# Side-chain changes in an antibody Fv against a DUF6894 family protein

The binder covers a surface made mostly of loops on a DUF6894 family protein from Methylobacterium planeticum. This surface takes in the N-terminus, an acidic stretch leading into a helix, and an aspartate-bearing turn with its flanking strands.

Target sequence: MPRYYFDLYAGGRTIRDDCGTELPDLKQAGERAIGALADHAQASSPNAPFAGSVTVRDADGGKLMTADMLLRSERRQA

Starting Fv: VH: QVQLVQSGAEVKKPGASVKVSCKASGYTFTSHSVHWVRQAPGQGLEYMGWIYPKDGETNYAQKFQGRVTMTRDTSISTVYMEVRRLRSDDTAVYYCATGSAKPKVWGQGTLVTVSS VL: DIVMTQSPSSLSASVGDRVTITCRASQNIYNALHWYQHEPGKAPKLLIYAASNLAGGVTSRFSGSGSGTDFTLTISTLQPEDFATYYCLQMYEFPYTFGGGTKVDIK

Backbone model:
């Protein structure tokens, strides 16, 4: 089972993943990256704008994918 | 130095089984998947599946599901790949390769010939 | 299954030539594309991983580019030891699939 590393970039900070996670393939790693971004956005400021990304790396440091998230709230008027 | 050494060539009849061994050295055997790839004569490379030696988990391409079994013996750092109910179109060179995210270091290959 | 289409299937070239080989994926595979060199009678050899990273011990004459669906392997100055068959491998989604291969022959 491949091991993938998830580096988070948000709020002008980088959180490098030195442990990694074993997942069946990159498609599932991508789903996990999106989930991690959503979780971080909630924990940081759930009612404020959020911009962040996760880079998924392989065990040799190859960048396989980047997931980006932009969250903005919009007030709707009836 | 990471090295994979495979068992020798085999000649089998249709309907028989073959079990190819792949002995690993030079790295932590339980930390990296072992991939199996074959090449039939005059054909390209074909990915078969992987085994994770730490827990023995496997994943097989659907073409091989039900006929291929991969196992490991962590005490001797060896994986095994068995193909049952052999057909003439299973004639191929079979390779093992190690690497967490992709095949990186390859064994020398094992020729399996299936003939009546 | 993700289909990997390699072009050309074969080519003839001279020592010193620049050689370009392409792979096209049937869907977005991001950078989960690896390149292998295979000489008959030898084990395959990893050249490029994650689309553009040179594998350890591989000469810098090899380079990879592309992302998403279109990928290129380039040999800048062909040498006698480079006459082989080259394969791309996608590892985005199981089952992992190779391209059909590109045989590079001496002209």
């Amino acid at each position: 089972m491949p091991r993938y590393y998830f580096d988070l970039y948000a709020g002008g900070r980088t959180i490098r993943d030195d442990c990694g996670t074993e997942l069946p393939d990159l498609k599932q790693a991508g789903e996990r990256a999106i989930g991690a971004l959503a979780d971080h956005a909630q924990a940081s400021s759930p009612n404020a704008p959020f911009a962040g990304s996760v880079t998924v790396r392989d065990a040799d440091g190859g960048k396989l994918m980047t997931a980006d998230m932009l969250l903005r709230s919009e007030r709707r008027q009836a | 130095q990471v090295q994979l050494v495979q068992s020798g060539a085999e000649v089998k009849k249709p309907g028989a089984s073959v079990k190819v061994s792949c002995k690993a050295s030079g790295y932590t055997f339980t930390s990296h998947s072992v991939h199996w790839v074959r090449q039939a004569p005059g054909q390209g490379l074909e990915y078969m599946g992987w085994i994770y030696p730490k827990d023995g988990e496997t994943n097989y391409a659907q073409k091989f599901q039900g006929r291929v079994t991969m196992t490991r013996d962590t005490s001797i750092s060896t994986v095994y790949m068995e193909v049952r109910r052999l057909r003439s179109d299973d004639t191929a060179v079979y390779y093992c390769a190690t690497g967490s995210a992709k095949p990186k270091v390859w064994g020398q290959g094992t020729l399996v010939t299936v003939s009546s | 299954d993700i289909v990997m289409t390699q072009s050309p299937s074969s080519l003839s070239a001279s020592v010193g030539d620049r050689v370009t080989i392409t792979c096209r994926a049937s869907q977005n595979i991001y950078n989960a594309l690896h390149w292998y060199q295979h000489e008959p009678g030898k084990a395959p050899k990893l050249l490029i991983y994650a689309a553009s990273n040179l594998a350890g011990g591989v000469t810098s004459r090899f380079s990879g580019s592309g992302s998403g669906t279109d990928f290129t392997l380039t040999i800048s100055t062909l040498q006698p030891e480079d006459f082989a068959t080259y394969y791309c491998l996608q590892m985005y989604e199981f089952p992992y699939t190779f391209g059909g291969g590109t045989k590079v022959d001496i002209k």

Structures and outcomes alike are computed, with nothing measured in the laboratory. Numbering is sequential along each chain, and each mutant is compared with the parent, the best design so far.

## Heavy-chain Tyr52 to Arg and light-chain Asn31 to Leu

This pair ranks far higher than the starting design. In CDR-H2, Tyr52 hydrogen-bonds to target Glu22, whereas Arg forms a salt bridge with it and lies against target Met1. In CDR-L1, Leu gives up Asn31's hydrogen bond to the backbone of target Lys63 but packs against both Lys63 and Leu64, keeping the main-chain bond to Leu64. Charge pairing and nonpolar contact may both help, though their shares cannot be separated. Both changes enter the parent.

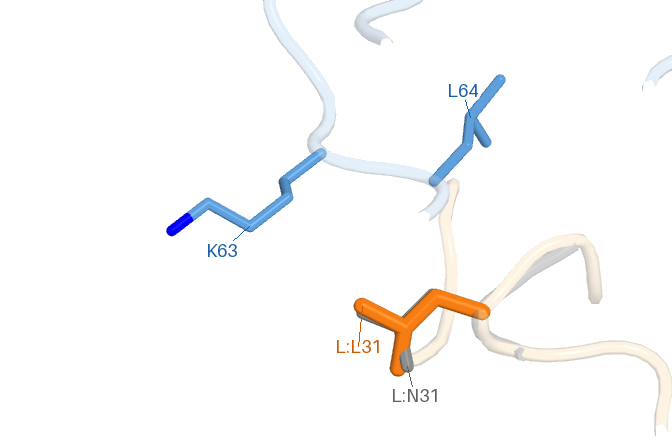
Light-chain Asn31 to Leu beside target Lys63 and Leu64, with the old side chain gray, the new one orange and target residues blue. Only one of the repeated predictions is pictured each time, with dashes for its possible hydrogen bonds; the text follows the consensus of the predictions, so the two can differ.

## Heavy-chain Trp50 to Met

Met at this CDR-H2 position is predicted to boost binding. Trp rests on target Met1 alone, while Met also reaches Pro2 and Pro24, and heavy-chain Glu57 comes into contact with Met1. A flexible chain probably fits around the target's N-terminus better than a rigid ring. The change is carried forward.

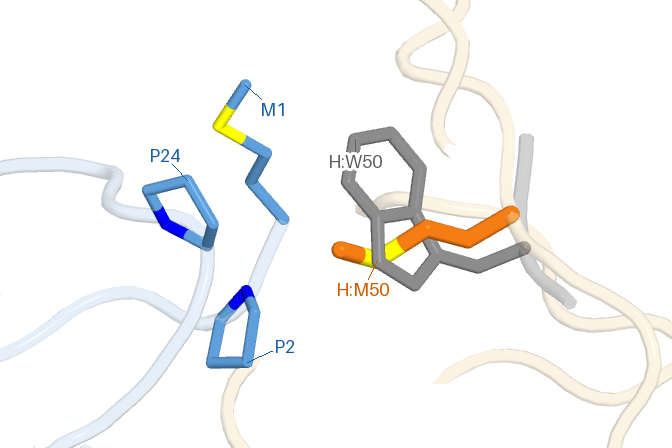
Heavy-chain Trp50 to Met, with target Met1, Pro2 and Pro24.

## Heavy-chain Ser31 to Pro and Ala101 to Pro

The mutant with two prolines ranks much lower and is dropped. Ser31 only grazes target Glu22, and its replacement has no lasting contact. In CDR-H3, Pro101 adds target Pro2 and Tyr4 to Ala's contact with Asp58. However, heavy-chain Ser33 and Met50 stop packing on target Met1, and heavy-chain Ser100 exchanges its main-chain bond to target Arg3 for a side-chain one. Either proline could be distorting its loop.

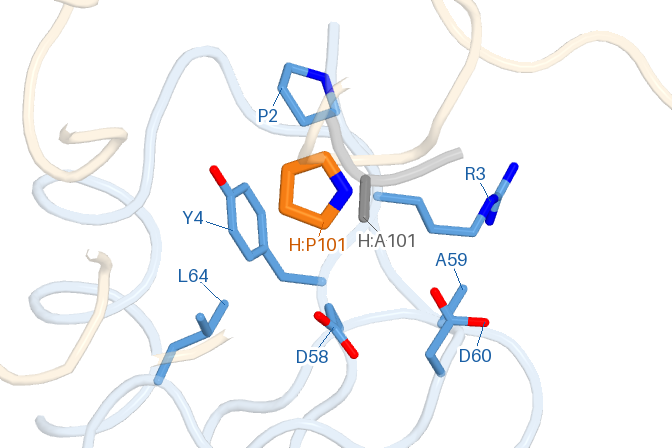
Heavy-chain Ala101 to Pro, with target Pro2, Arg3, Tyr4, Asp58, Ala59, Asp60 and Leu64.

## Heavy-chain Met50 to Trp and Ser100 to Leu

Together these changes are predicted to diminish binding sharply, so the parent stands. Trp50 again touches only target Met1, forfeiting Pro2 and Pro24. Leu100 meets target Ala59 but lacks Ser's backbone bond to Arg3. Restoring Trp undoes an earlier gain, so Leu need not account for the whole drop.

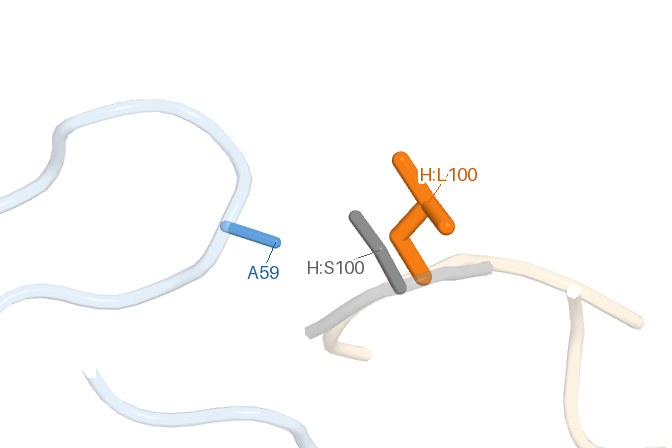
Heavy-chain Ser100 to Leu, next to target Ala59.

## Heavy-chain Ser100 to Thr

With Thr here, the mutant ranks level with the parent. The backbone bond to target Arg3 persists, although light-chain Tyr49 loses contact with target Asp58. There seems to be room for an added methyl beside the hydroxyl, but no benefit, and Ser stays.

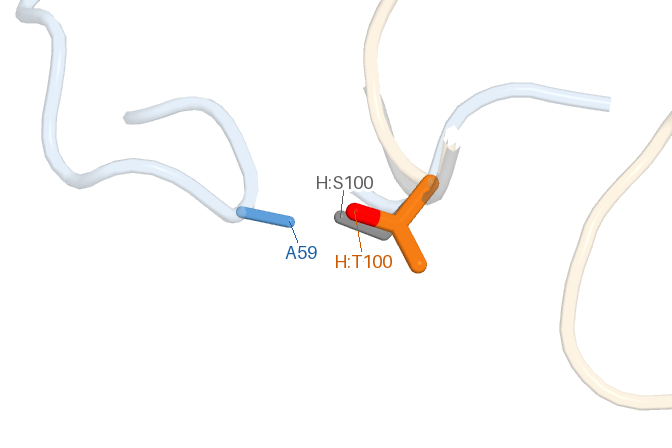
Heavy-chain Ser100 to Thr, shown with target Ala59.

## Heavy-chain Ser33 to Tyr and Ser100 to Asp

Replacing both serines ranks far lower, and neither change is kept. Tyr33 in CDR-H1 retains the hydrogen bond to target Met1's backbone and adds contact with Pro2. Asp100 also touches Pro2, and binds the Arg3 backbone through its side chain instead of its main chain. Meanwhile, heavy-chain Met50 leaves target Met1 and light-chain Tyr96 leaves target Pro2. Crowding at the N-terminus, or added negative charge near the target's aspartates, could be responsible.

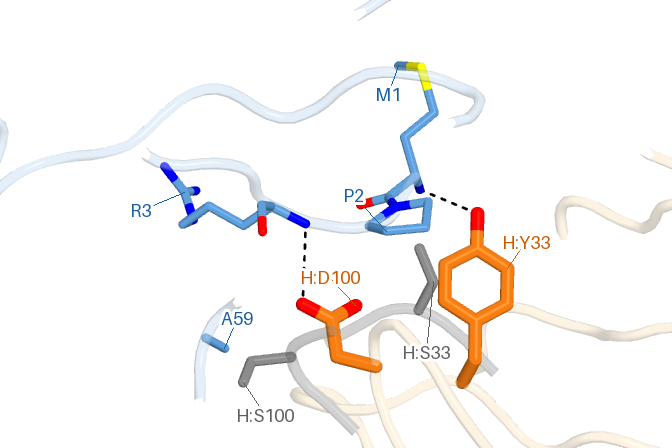
Heavy-chain Ser100 to Asp and Ser33 to Tyr, with target Met1, Pro2, Arg3 and Ala59.

## Heavy-chain Lys102 to Arg

Arg at this CDR-H3 position ranks higher and joins the parent. Both side chains form salt bridges with target Asp58 and Asp60, and light-chain Tyr49 loses its Asp58 contact, so the contacts alone do not explain the gain. The broad guanidinium group may span two carboxylates with better geometry than Lys's single amine.

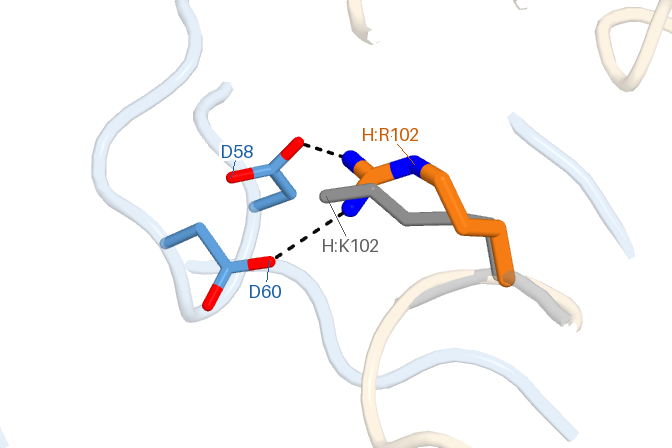
Heavy-chain Lys102 to Arg, with target Asp58 and Asp60.

## Light-chain Tyr30 to Asn and Ala50 to His

Predicted binding falls steeply with this pair, which is set aside. Tyr30 lies against target Met65, whereas Asn scarcely reaches the target. In CDR-L2, Ala50 touches only target Gly62, while His also contacts Leu64 and hydrogen-bonds to Asp58. Light-chain Leu31 loses both its packing and its backbone bond with target Leu64. The missing aromatic ring and the added bulk are both plausible causes.

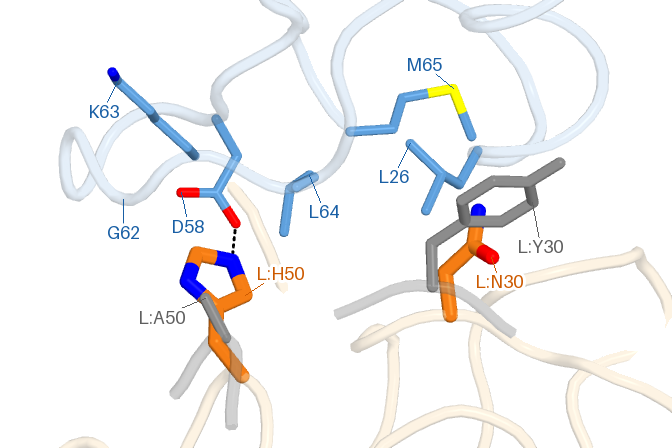
Light-chain Ala50 to His and Tyr30 to Asn, with target Leu26, Asp58, Gly62, Lys63, Leu64 and Met65.

## Heavy-chain Ser100 to Val

Val ranks lower than Ser and is not adopted. It keeps the backbone bond to target Arg3 and adds contact with Ala59, so no lost contact accounts for the result. Since the similarly shaped Thr is tolerated, the site may prefer a small side chain bearing a hydroxyl.

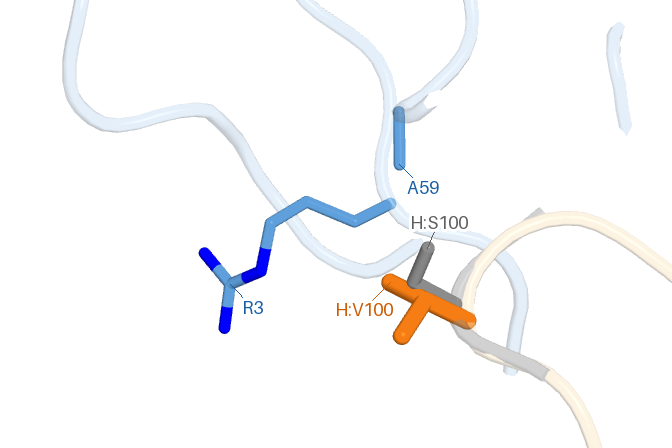
Heavy-chain Ser100 to Val, with target Arg3 and Ala59.

## Light-chain Phe94 to Ser

This CDR-L3 change is predicted to diminish binding, and Phe remains. Either residue hydrogen-bonds to target Asp25 through its backbone, leaving the decline unexplained by contacts. The ring may support the loop or the pairing of the two antibody chains.

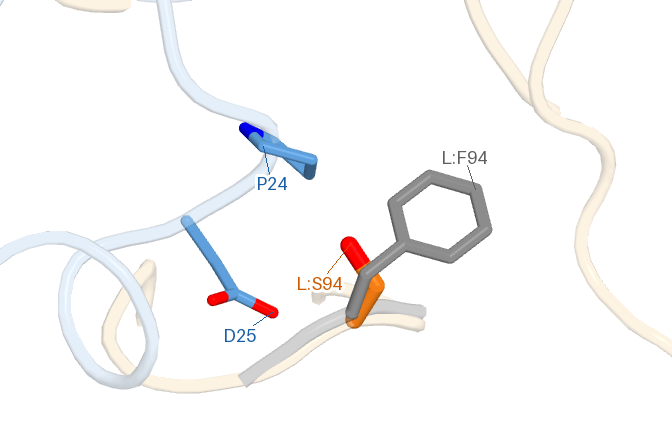
Light-chain Phe94 to Ser, with target Pro24 and Asp25.

## Light-chain Ala50 to Leu

The Leu mutant ranks far below the parent and is discarded. Leu50 extends Ala's contact with target Gly62 to Leu64, but light-chain Leu31 loses its packing and backbone bond there, just as in the His50 mutant. Bulk at position 50 appears sufficient to displace this neighboring contact.

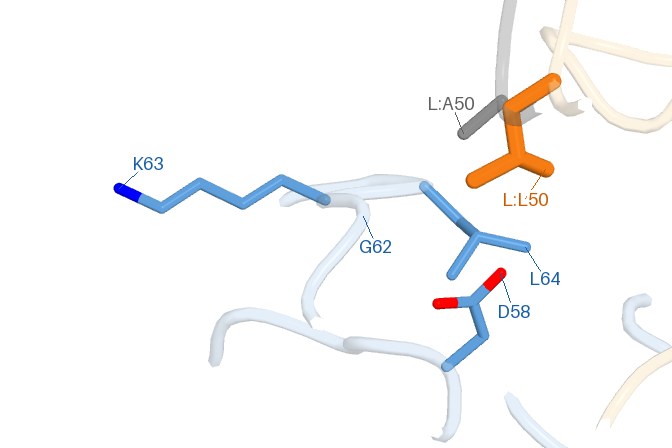
Light-chain Ala50 to Leu, with target Asp58, Gly62, Lys63 and Leu64.

## Heavy-chain Ser33 to Leu and Glu57 to Leu

The two leucines rank lower, leaving the parent unchanged. Leu33 packs on target Met1 and Pro2 but cannot make Ser's hydrogen bond to the Met1 backbone. Leu57 touches Met1 as Glu does. Heavy-chain Lys54 gains a salt bridge with target Glu22 yet approaches the like-charged Arg3, and heavy-chain Ser100 gains a hydrogen bond to target Asp60. The lost Ser33 bond may matter, though neither change is isolated.

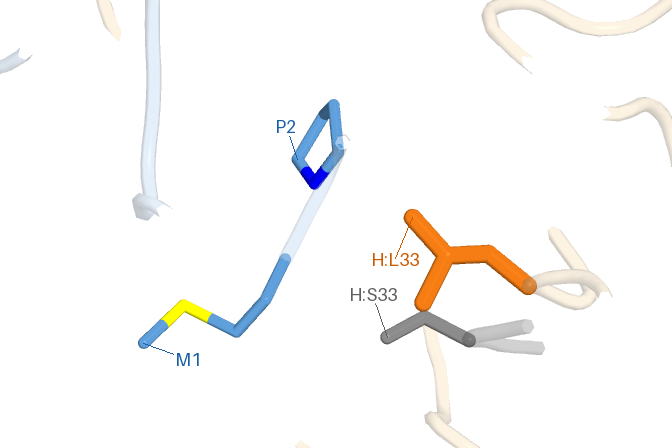
Heavy-chain Ser33 to Leu, with target Met1 and Pro2.

## Heavy-chain Ala101 to Pro

On its own, this proline is predicted to diminish binding greatly, and Ala is retained. Pro adds target Pro2 to the Asp58 contact, while heavy-chain Met50 and Glu57 both lose target Met1. Its constrained backbone probably shifts the fit at the N-terminus, which could also explain the earlier two-proline result.

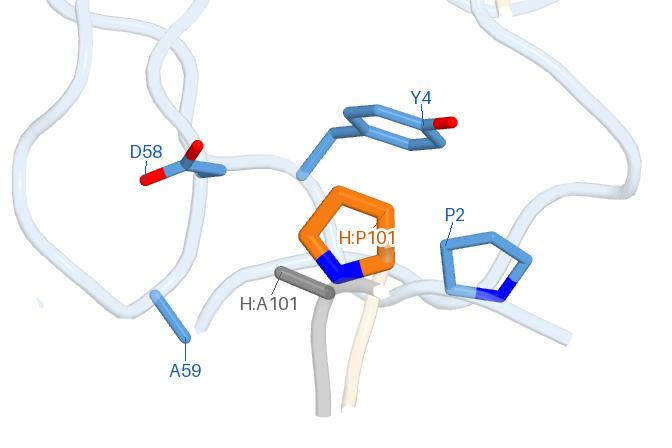
Heavy-chain Ala101 to Pro, with target Pro2, Tyr4, Asp58 and Ala59.

## Light-chain Glu93 to Tyr

Tyr in this CDR-L3 position leaves the ranking essentially unchanged, so the parent keeps Glu. The salt bridge with target Lys27 disappears, but Tyr still lies against that lysine, and light-chain Ala32 gains contact with target Leu26. Either the salt bridge contributes little or the new packing offsets it.

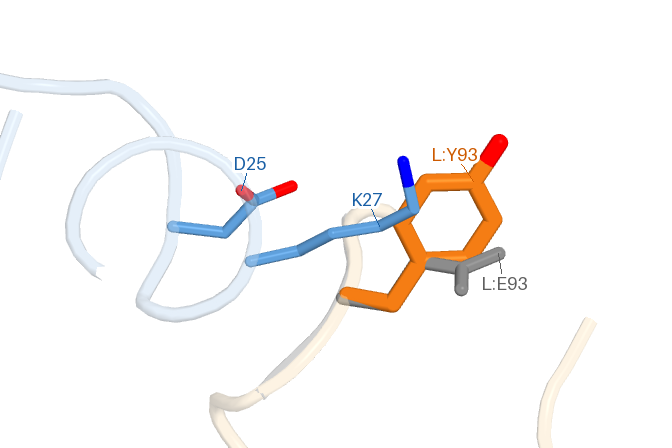
Light-chain Glu93 to Tyr, with target Asp25 and Lys27.

## Light-chain Tyr49 to Asn and Ala50 to Phe

This mutant ranks much lower and is not carried forward. In the parent, framework Tyr49 hydrogen-bonds to the backbone of target Asp60 and covers Asp60 and Gly62, beside Ala50. The mutant's placement is too uncertain to assign contacts. Losing the Tyr ring and crowding position 50 could each contribute.

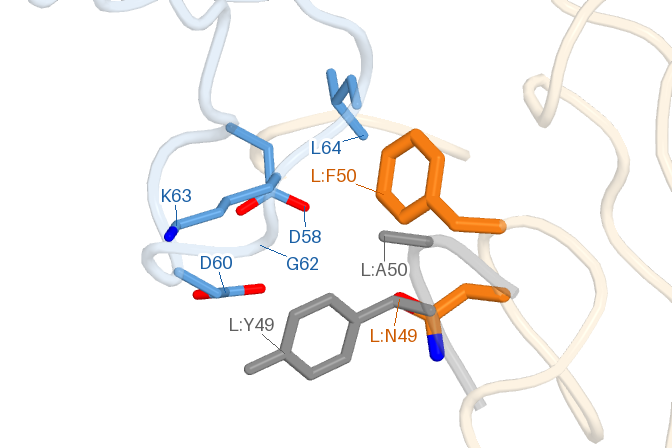
Light-chain Ala50 to Phe and Tyr49 to Asn, with target Asp58, Asp60, Gly62, Lys63 and Leu64.

## Final design

The best design combines heavy-chain Trp50 to Met, Tyr52 to Arg and Lys102 to Arg with light-chain Asn31 to Leu. It ranks far higher than the start, and its interface is predicted with confidence.

Final Fv: VH: QVQLVQSGAEVKKPGASVKVSCKASGYTFTSHSVHWVRQAPGQGLEYMGMIRPKDGETNYAQKFQGRVTMTRDTSISTVYMEVRRLRSDDTAVYYCATGSARPKVWGQGTLVTVSS VL: DIVMTQSPSSLSASVGDRVTITCRASQNIYLALHWYQHEPGKAPKLLIYAASNLAGGVTSRFSGSGSGTDFTLTISTLQPEDFATYYCLQMYEFPYTFGGGTKVDIK

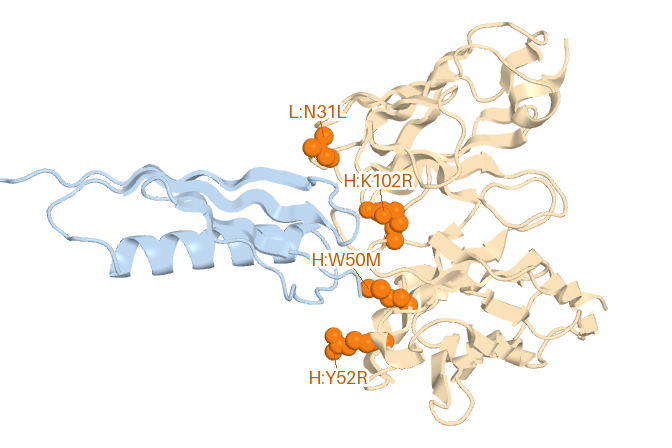
The final complex, with the target pale blue, the binder pale orange and side chains that differ from the start as orange spheres.

## What the predictions favor

At the target's N-terminus, the predictions favor flexible Met at heavy-chain 50, with small residues nearby: Ser at 33, Ser or Thr at 100 and Ala at 101. At the acidic sites, they favor heavy-chain Arg102 against target Asp58 and Asp60. Heavy-chain Arg52 against target Glu22 and light-chain Leu31 against target Lys63 and Leu64 are supported as a pair.

In the light chain, position 50 does best kept small opposite target Gly62, and Phe94 is preferred to Ser. Tyr30 and Tyr49 are worth retaining, though neither is changed alone. CDR-L3 holds target Pro24 to Lys27 largely through hydrogen bonds involving backbone atoms, and position 93 accepts Glu or Tyr.

The predictions disfavor Pro at heavy-chain 101, nonpolar side chains at heavy-chain 100 and bulk at light-chain 50. Added contacts tend not to pay when they displace existing ones at target Met1 or Leu64.